Student: The target is a DUF4332 domain-containing protein from Paenibacillus, possibly just one domain of it. Its sequence is: MKNNKPPKLDLSTQERAALRKNKIKTSEIVHFTTDQLISLLSISEQRARELRARSEFQSIPSIGPKFAEDLIQLGYYSLDELRDKEGAVLFEELEKLCGVTIDPCVEDQFRLVIHYAGYPNSSKQWWDFTEERKKYRESSKDIQMKDK

The starting design is a 67-residue minibinder: QISEKQLKKYAEKYSVDDENEPIAARIAFIMFVKEMEKNSGEELSEKEVEKMLKEFLKAYEKFVKSQ

Modelled complex:
């Protein structure tokens, strides 16, 4: 079951006008290629990649704009790129990138989006991965403290 | 300005699969209009785009039914 809320994309006035003129919903942006978005919106390639990625990630139930930004900061712009990743590893990379300790529930969101990369018709939410995360972290205690 | 023959040609070119036909058809139309604006140097109004979209979807439906 897909997220019914429209994605938050922080669109410029120019971008909003172009979408409105062509009757394009923000949730539909993921269906355009980056080259098509560049042409339609008169934007840079990087901006087109970001818009498409934000629309795609926020199509996942329980995933909001802040986590979508986290994925982009790590260099991920599609669900396909996440297919062979591990949630705990991505969470540790985000903590390293930001230089701070992050709420463990963010790891559950990584686990969710990786799941959707392999199972796009899933109805799972990020909190369905909390028990998996807790079990993983319990087994990690035997390996001593994580490197920071 | 756009003929029914041209609409059918573009609908055929940009069709992807039956389950996504409406969104794929809309994308094909949108990109066709953008190409027209680029070639003519003239930007269509929102109202002109809406009229062309209705005509495009009607032609597309006729093409699909003829298959």
């Amino acid at each position: 079951m897909k997220n019914n809320k429209p994605p938050k994309l922080d669109l410029s006035t120019q971008e909003r006008a172009a979408l409105r003129k062509n009757k394009i919903k923000t949730s539909e942006i993921v269906h355009f290629t980056t080259d098509q978005l560049i042409s339609l919106l008169s934007i840079s390639e990087q901006r087109a990649r970001e818009l498409r990625a934000r629309s795609e990630f926020q199509s996942i139930p329980s995933i909001g704009p802040k986590f979508a930004e986290d994925l982009i900061q790590l260099g991920y712009y599609s669900l396909d790129e996440l297919r062979d990743k591990e949630g705990a590893v991505l969470f540790e990379e985000l903590e390293k990138l930001c230089g701070v300790t992050i709420d463990p529930c963010v790891e559950d969101q990584f686990r969710l989006v990786i799941h959707y990369a392999g199972y796009p018709n899933s109805s799972k939410q990020w909190w369905d991965f909390t028990e998996e995360r807790k079990k993983y972290r319990e087994s990690s205690k035997d390996i001593q403290m994580k490197d920071k | 300005q756009i003929s029914e023959k041209q609409l059918k040609k573009y609908a055929e070119k940009y069709s992807v699969d039956d389950e996504n036909e409406p969104i794929a058809a809309r994308i094909a139309f949108i990109m066709f209009v953008k190409e027209m604006e680029k070639n003519s140097g003239e930007e269509l109004s929102e109202k002109e785009v809406e009229k062309m979209l209705k005509e495009f979807l009607k032609a597309y439906e006729k093409f699909v039914k003829s298959q």

Where on the target does it sit?

Tutor: The site includes a basic stretch with R20, K21 and K23, a nonpolar patch formed by I24, F32 and L40, and the acidic E28. Binder helix 2 lies across the patch, while the following loop and helix 3 bring glutamates to the basic stretch. Every structure here is computed, and every effect on binding is a judgment from the predicted interface, not a measurement.

Student: How does E43L/E46D fare?

Tutor: It ranks far lower than the start, which remains our template, the design we build on. In the template, binder loop residue E43 forms a salt bridge with target K21, and E46 on helix 3 pairs with target R20 and K23. Leucine removes a charge and aspartate shortens the reach of another, so either could be responsible. The candidate has no reliable placement on the target.

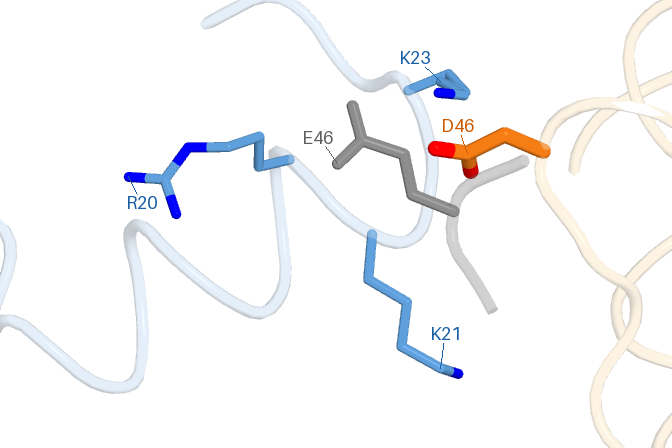
Binder mutation E46D beside target R20, K21 and K23, with the old side chain gray, the new one orange and target residues blue. Here and below, any dashes link polar atoms that lie close in one sampled model; the description keeps to bonds found in a majority of the models.

Student: What about I30L/K34L, on helix 2?

Tutor: This candidate ranks higher and becomes the template. Binder L30 keeps the isoleucine's contacts with target N22 and I24, but meets F32 in place of L40. Binder K34 hydrogen-bonds to the backbone of target S39 and leans on L40, whereas its replacement simply rests against S39. Leucines may suit this largely nonpolar surface better, though neither mutation can be credited alone.

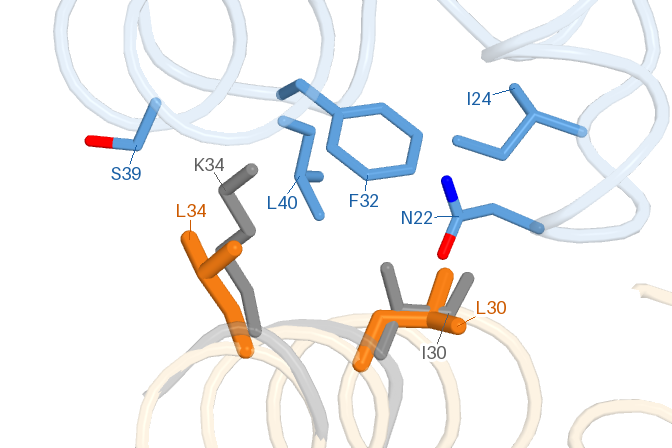
Binder mutations I30L/K34L with target N22, I24, F32, S39 and L40.

Student: And E46H/E50Y?

Tutor: It is predicted to bind far more weakly. In the template, binder E46 forms salt bridges with target R20 and K23, and binder E50 also pairs with that lysine. With histidine and tyrosine, no dependable binding arrangement emerges. Mostly neutral rings are probably poor substitutes for acids facing so much positive charge.

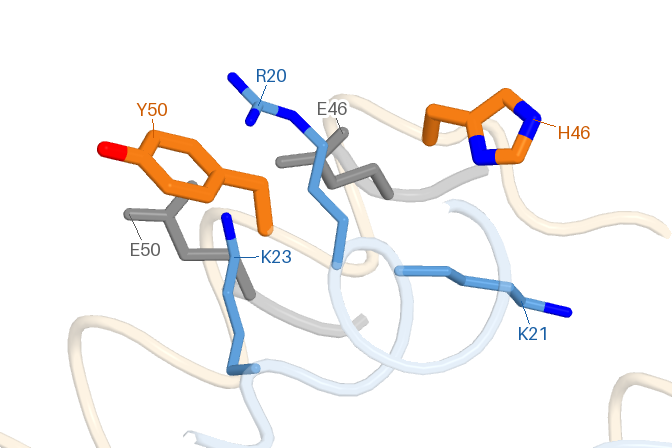
Binder mutations E46H/E50Y, laid onto the template's pose, near target R20, K21 and K23.

Student: What does E50D do?

Tutor: The ranking is about the same, so the template keeps E50. The shorter aspartate still lies against target K23 but loses the salt bridge, which suggests that this particular charge pair contributes little.

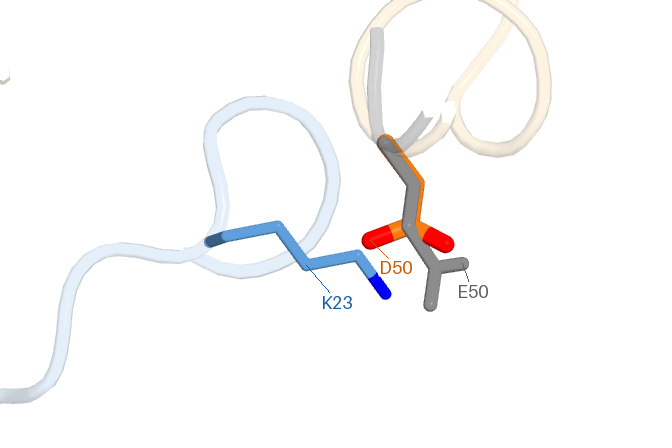
Binder mutation E50D next to target K23.

Student: How about L44D, in the loop?

Tutor: That ranks far lower. Binder L44 hydrogen-bonds to target K21 through its backbone, which aspartate could also do, yet the candidate cannot be placed with confidence. The contact alone doesn't explain this. Perhaps the leucine side chain helps hold the loop in shape.

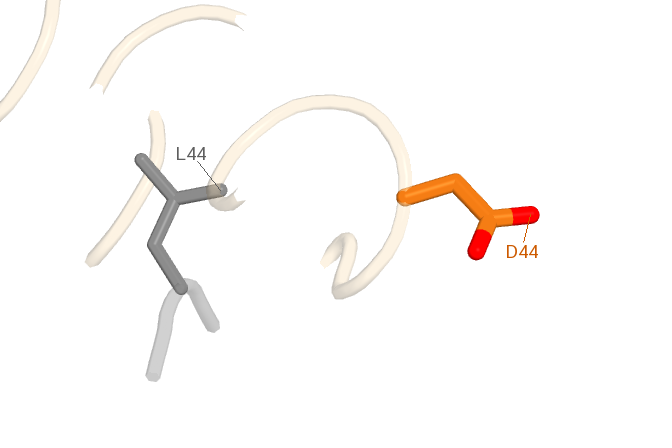
Binder mutation L44D, laid onto the template's pose.

Student: What happens with E43S/V49A?

Tutor: Predicted binding is weaker. Binder E43 pairs with target K21, and V49 on helix 3 presses against the same lysine; neither smaller replacement keeps a steady contact. Binder L44 and E46 also lose their contacts with K21, although binder L30 gains one with target L40. The hold on that lysine seems to loosen, but the mutations' shares can't be separated.

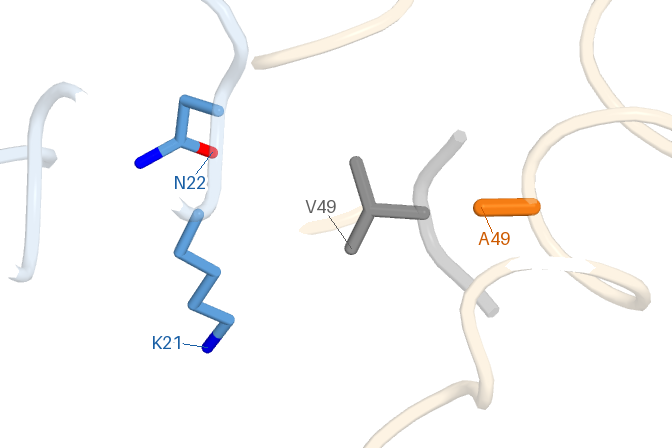
Binder mutation V49A with target K21 and N22.

Student: And R26K, on helix 2?

Tutor: It is predicted to bind more tightly, and the template now carries it. Like arginine, binder K26 hydrogen-bonds to the backbone of target K23 and forms a salt bridge with target E28. The differences lie elsewhere: binder L30 gains target L40, and binder V49 shifts from target K21 to N22, while the binder's L44 hydrogen bond and E50 salt bridge disappear. The slimmer lysine may let helix 2 settle better onto the patch.

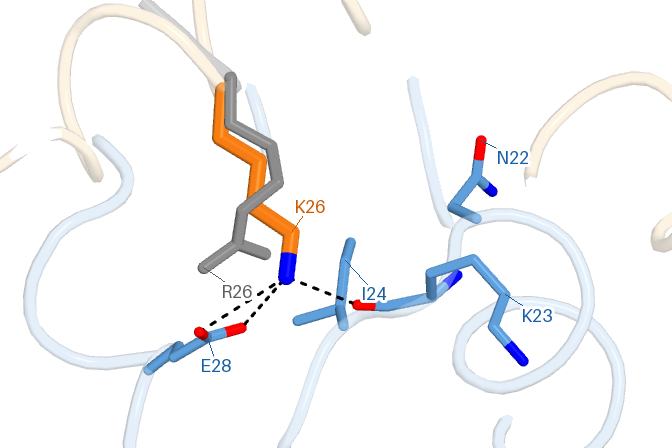
Binder mutation R26K among target N22, K23, I24 and E28.

Student: Where does K26N/L34Y land?

Tutor: It ranks far lower, with no trustworthy docked structure. Asparagine is short and neutral, so it cannot reproduce binder K26's salt bridge to target E28. Tyrosine puts a bulky ring where binder L34 fits against target S39 and L40. Either change, or both, could account for the drop.

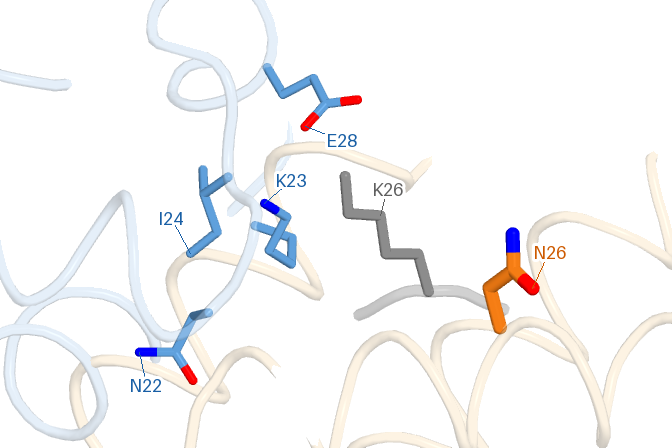
Binder mutation K26N, laid onto the template's pose, with target N22, K23, I24 and E28.

Student: What about the charge reversal E43K?

Tutor: It ranks about level with the template and is not kept. The salt bridge to target K21 gives way to a glancing contact. Meanwhile, binder V49 regains target K21 and binder L34 loses target L40. The acid at position 43 therefore looks dispensable in this template, a reason not to blame the earlier paired losses on that position alone.

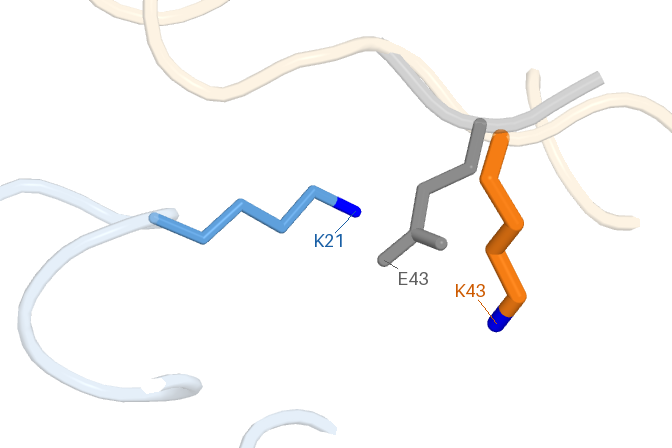
Binder mutation E43K beside target K21.

Student: How does L30W do?

Tutor: Binding is predicted to be far weaker. Binder L30 nestles among target N22, I24, F32 and L40, and with tryptophan there the binder finds no convincing position. The large ring is probably too much for a space that leucine already fills.

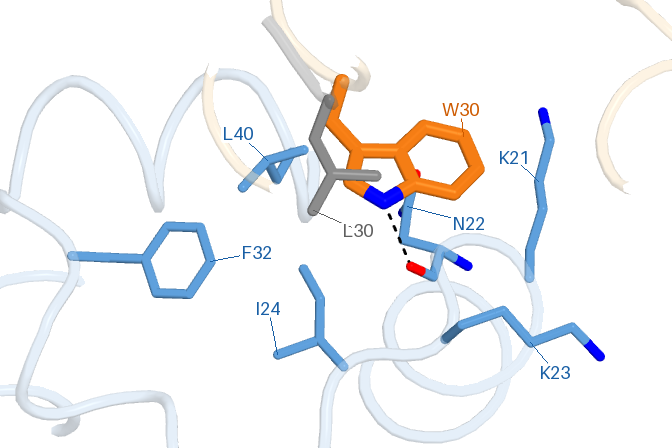
Binder mutation L30W with target residues including N22, I24, F32 and L40.

Student: And E50W?

Tutor: This one ranks lower. Binder E50 only rests against target K23, whereas tryptophan also meets target R20 and hydrogen-bonds to the backbones of R20 and K21. Binder L44 and V49 regain target K21 as well, but V49 leaves target N22, and binder E46 loses its salt bridge to target K23. The added contacts may come at the expense of more useful ones.

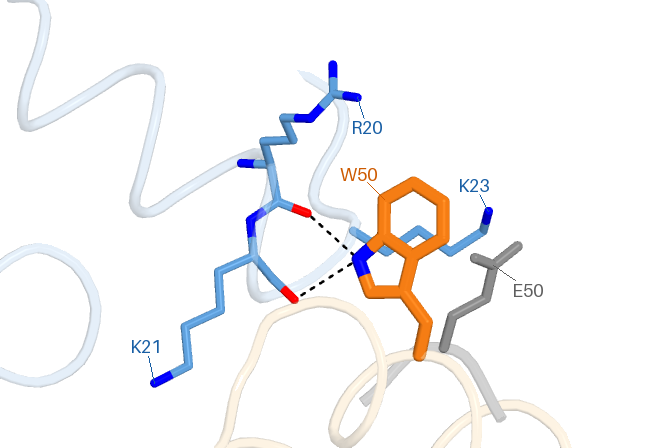
Binder mutation E50W near target R20, K21 and K23.

Student: What does E50D do now that the template has K26?

Tutor: Again, predicted binding is essentially unchanged, and E50 stays. Both acids lie against target K23 without a salt bridge, so the difference in their length appears unimportant.

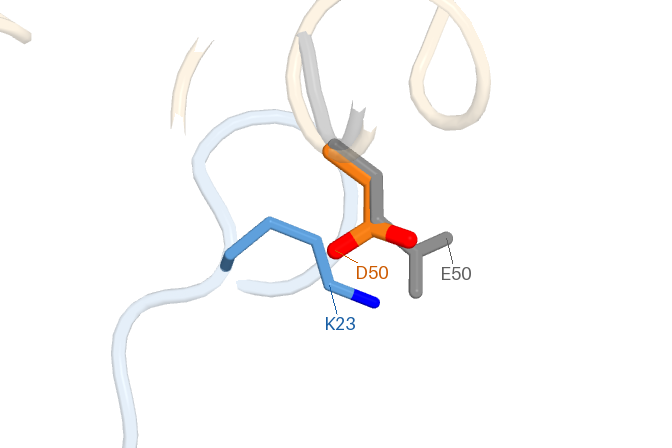
Binder mutation E50D alongside target K23.

Student: What about Y14E?

Tutor: It ranks higher and joins the template. Neither tyrosine nor glutamate at this binder loop position makes a steady contact with the target, so the contacts don't explain the gain. An effect on the binder's own shape or overall charge is possible.

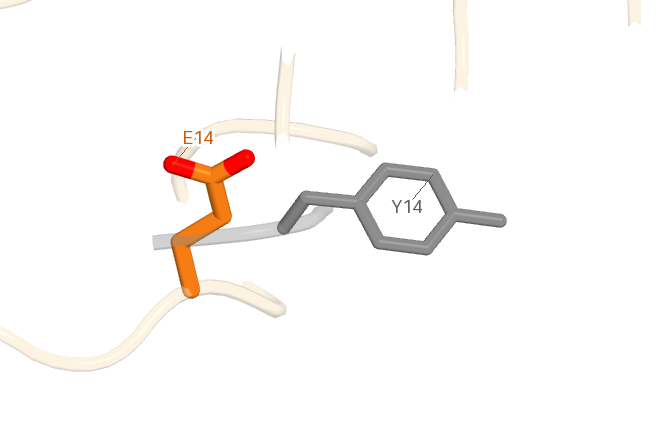
Binder mutation Y14E, with the old binder laid onto the new pose.

Student: How does E4Y/A59L compare?

Tutor: The candidate is predicted to bind more weakly. Binder positions 4, on helix 1, and 59, on helix 3, have no lasting contact with the target before or after. The cause is presumably indirect, and it can't be assigned to either mutation.

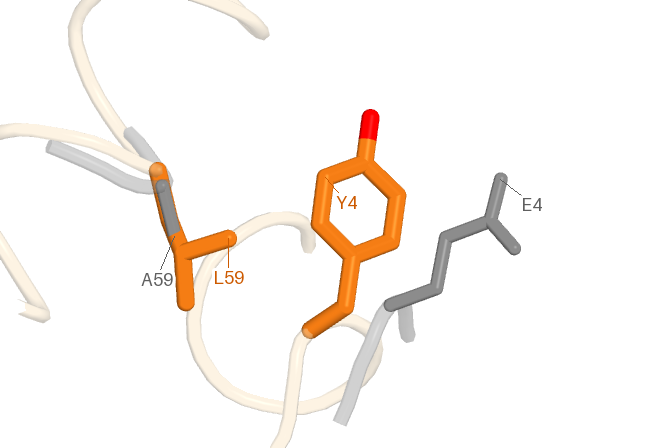
A close view of binder mutations E4Y/A59L.

Student: And V49K?

Tutor: It ranks far lower. Binder V49 sits against target N22, while lysine only grazes target K21 and N22. Binder E37 also loses its salt bridge to target K21, and binder L53 its contact with target K23. A long, positive side chain beside the basic stretch plausibly pushes this part of the interface apart.

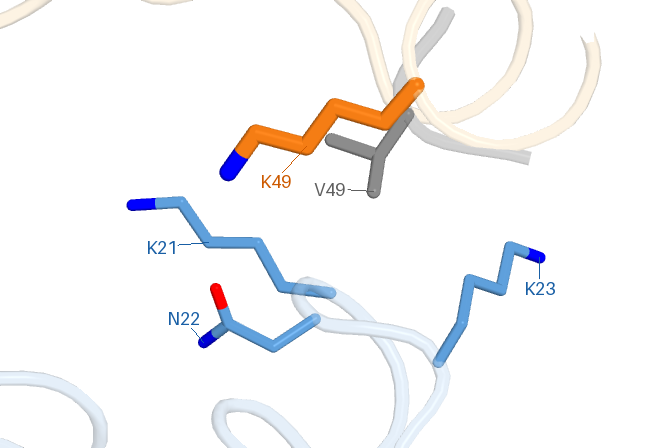
Binder mutation V49K with target K21, N22 and K23.

Student: What comes of L44F/F63Y?

Tutor: The ranking hardly moves, and the template stays as it is. Binder F44 brushes target K21 just as leucine does, position 63 on helix 3 has no steady target contact either way, and binder V49 picks up target K21. Set beside L44D, this suggests that position 44 accepts another large nonpolar residue much more readily than a small acid.

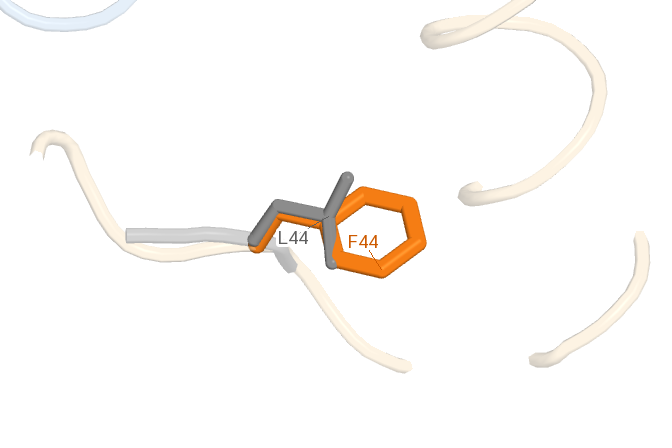
A close view of binder mutation L44F.

Student: How about L53E, on helix 3?

Tutor: Weaker binding is predicted. Binder L53 lies against target K23, but glutamate makes no steady contact, despite its complementary charge. Binder E37 also loses its salt bridge to target K21, and binder E46 no longer packs against target R20 and K21. A lysine has a hydrocarbon stem as well as a charged tip, and leucine may be serving to cover that stem.

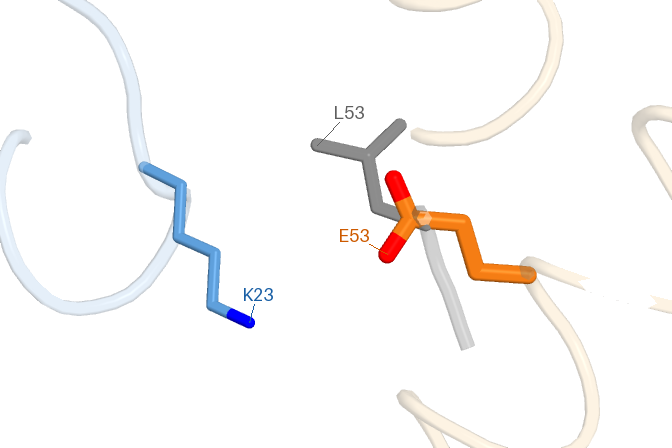
Binder mutation L53E next to target K23.

Student: Which design comes out best overall?

Tutor: The one carrying Y14E/R26K/I30L/K34L. It ranks far higher than the start, and its interface is predicted with confidence. Its sequence is: QISEKQLKKYAEKESVDDENEPIAAKIAFLMFVLEMEKNSGEELSEKEVEKMLKEFLKAYEKFVKSQ

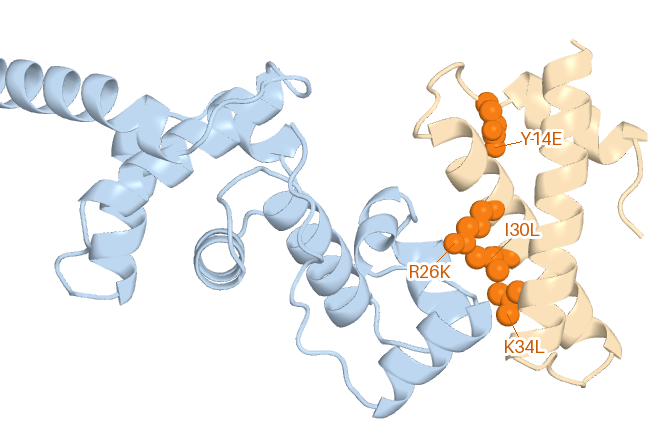
The whole final complex, with the target pale blue, the binder pale orange and the side chains of Y14E/R26K/I30L/K34L as orange spheres.

Student: So what does this target want from a binder?

Tutor: The predictions favor a helix 2 face of medium-sized nonpolar side chains. Binder L30 sits among target N22, I24, F32 and L40. On one side, binder I23 and I27 cover the area around target H31, and on the other, binder M31 and L34 meet target L40 and its neighbors. Binder position 26 supplies a positive charge for target E28, with lysine preferred to arginine.

Along the basic stretch, they favor a mix of acids and nonpolar packing: binder E37 and E46 pair with target K21 and K23 respectively, while binder V49 and L53 rest on target N22 and K23. The case for E37, like that for I23, I27 and M31, comes from contacts alone, and E46 changes only alongside other mutations. Binder position 43 tolerates lysine and position 50 aspartate, while glutamate at 14 is favored for no evident reason.

They argue against tryptophan at binder positions 30 and 50, and against replacing the nonpolar residues at 44, 49 and 53 with charged ones, even where an acid looks like a natural partner for a nearby target lysine.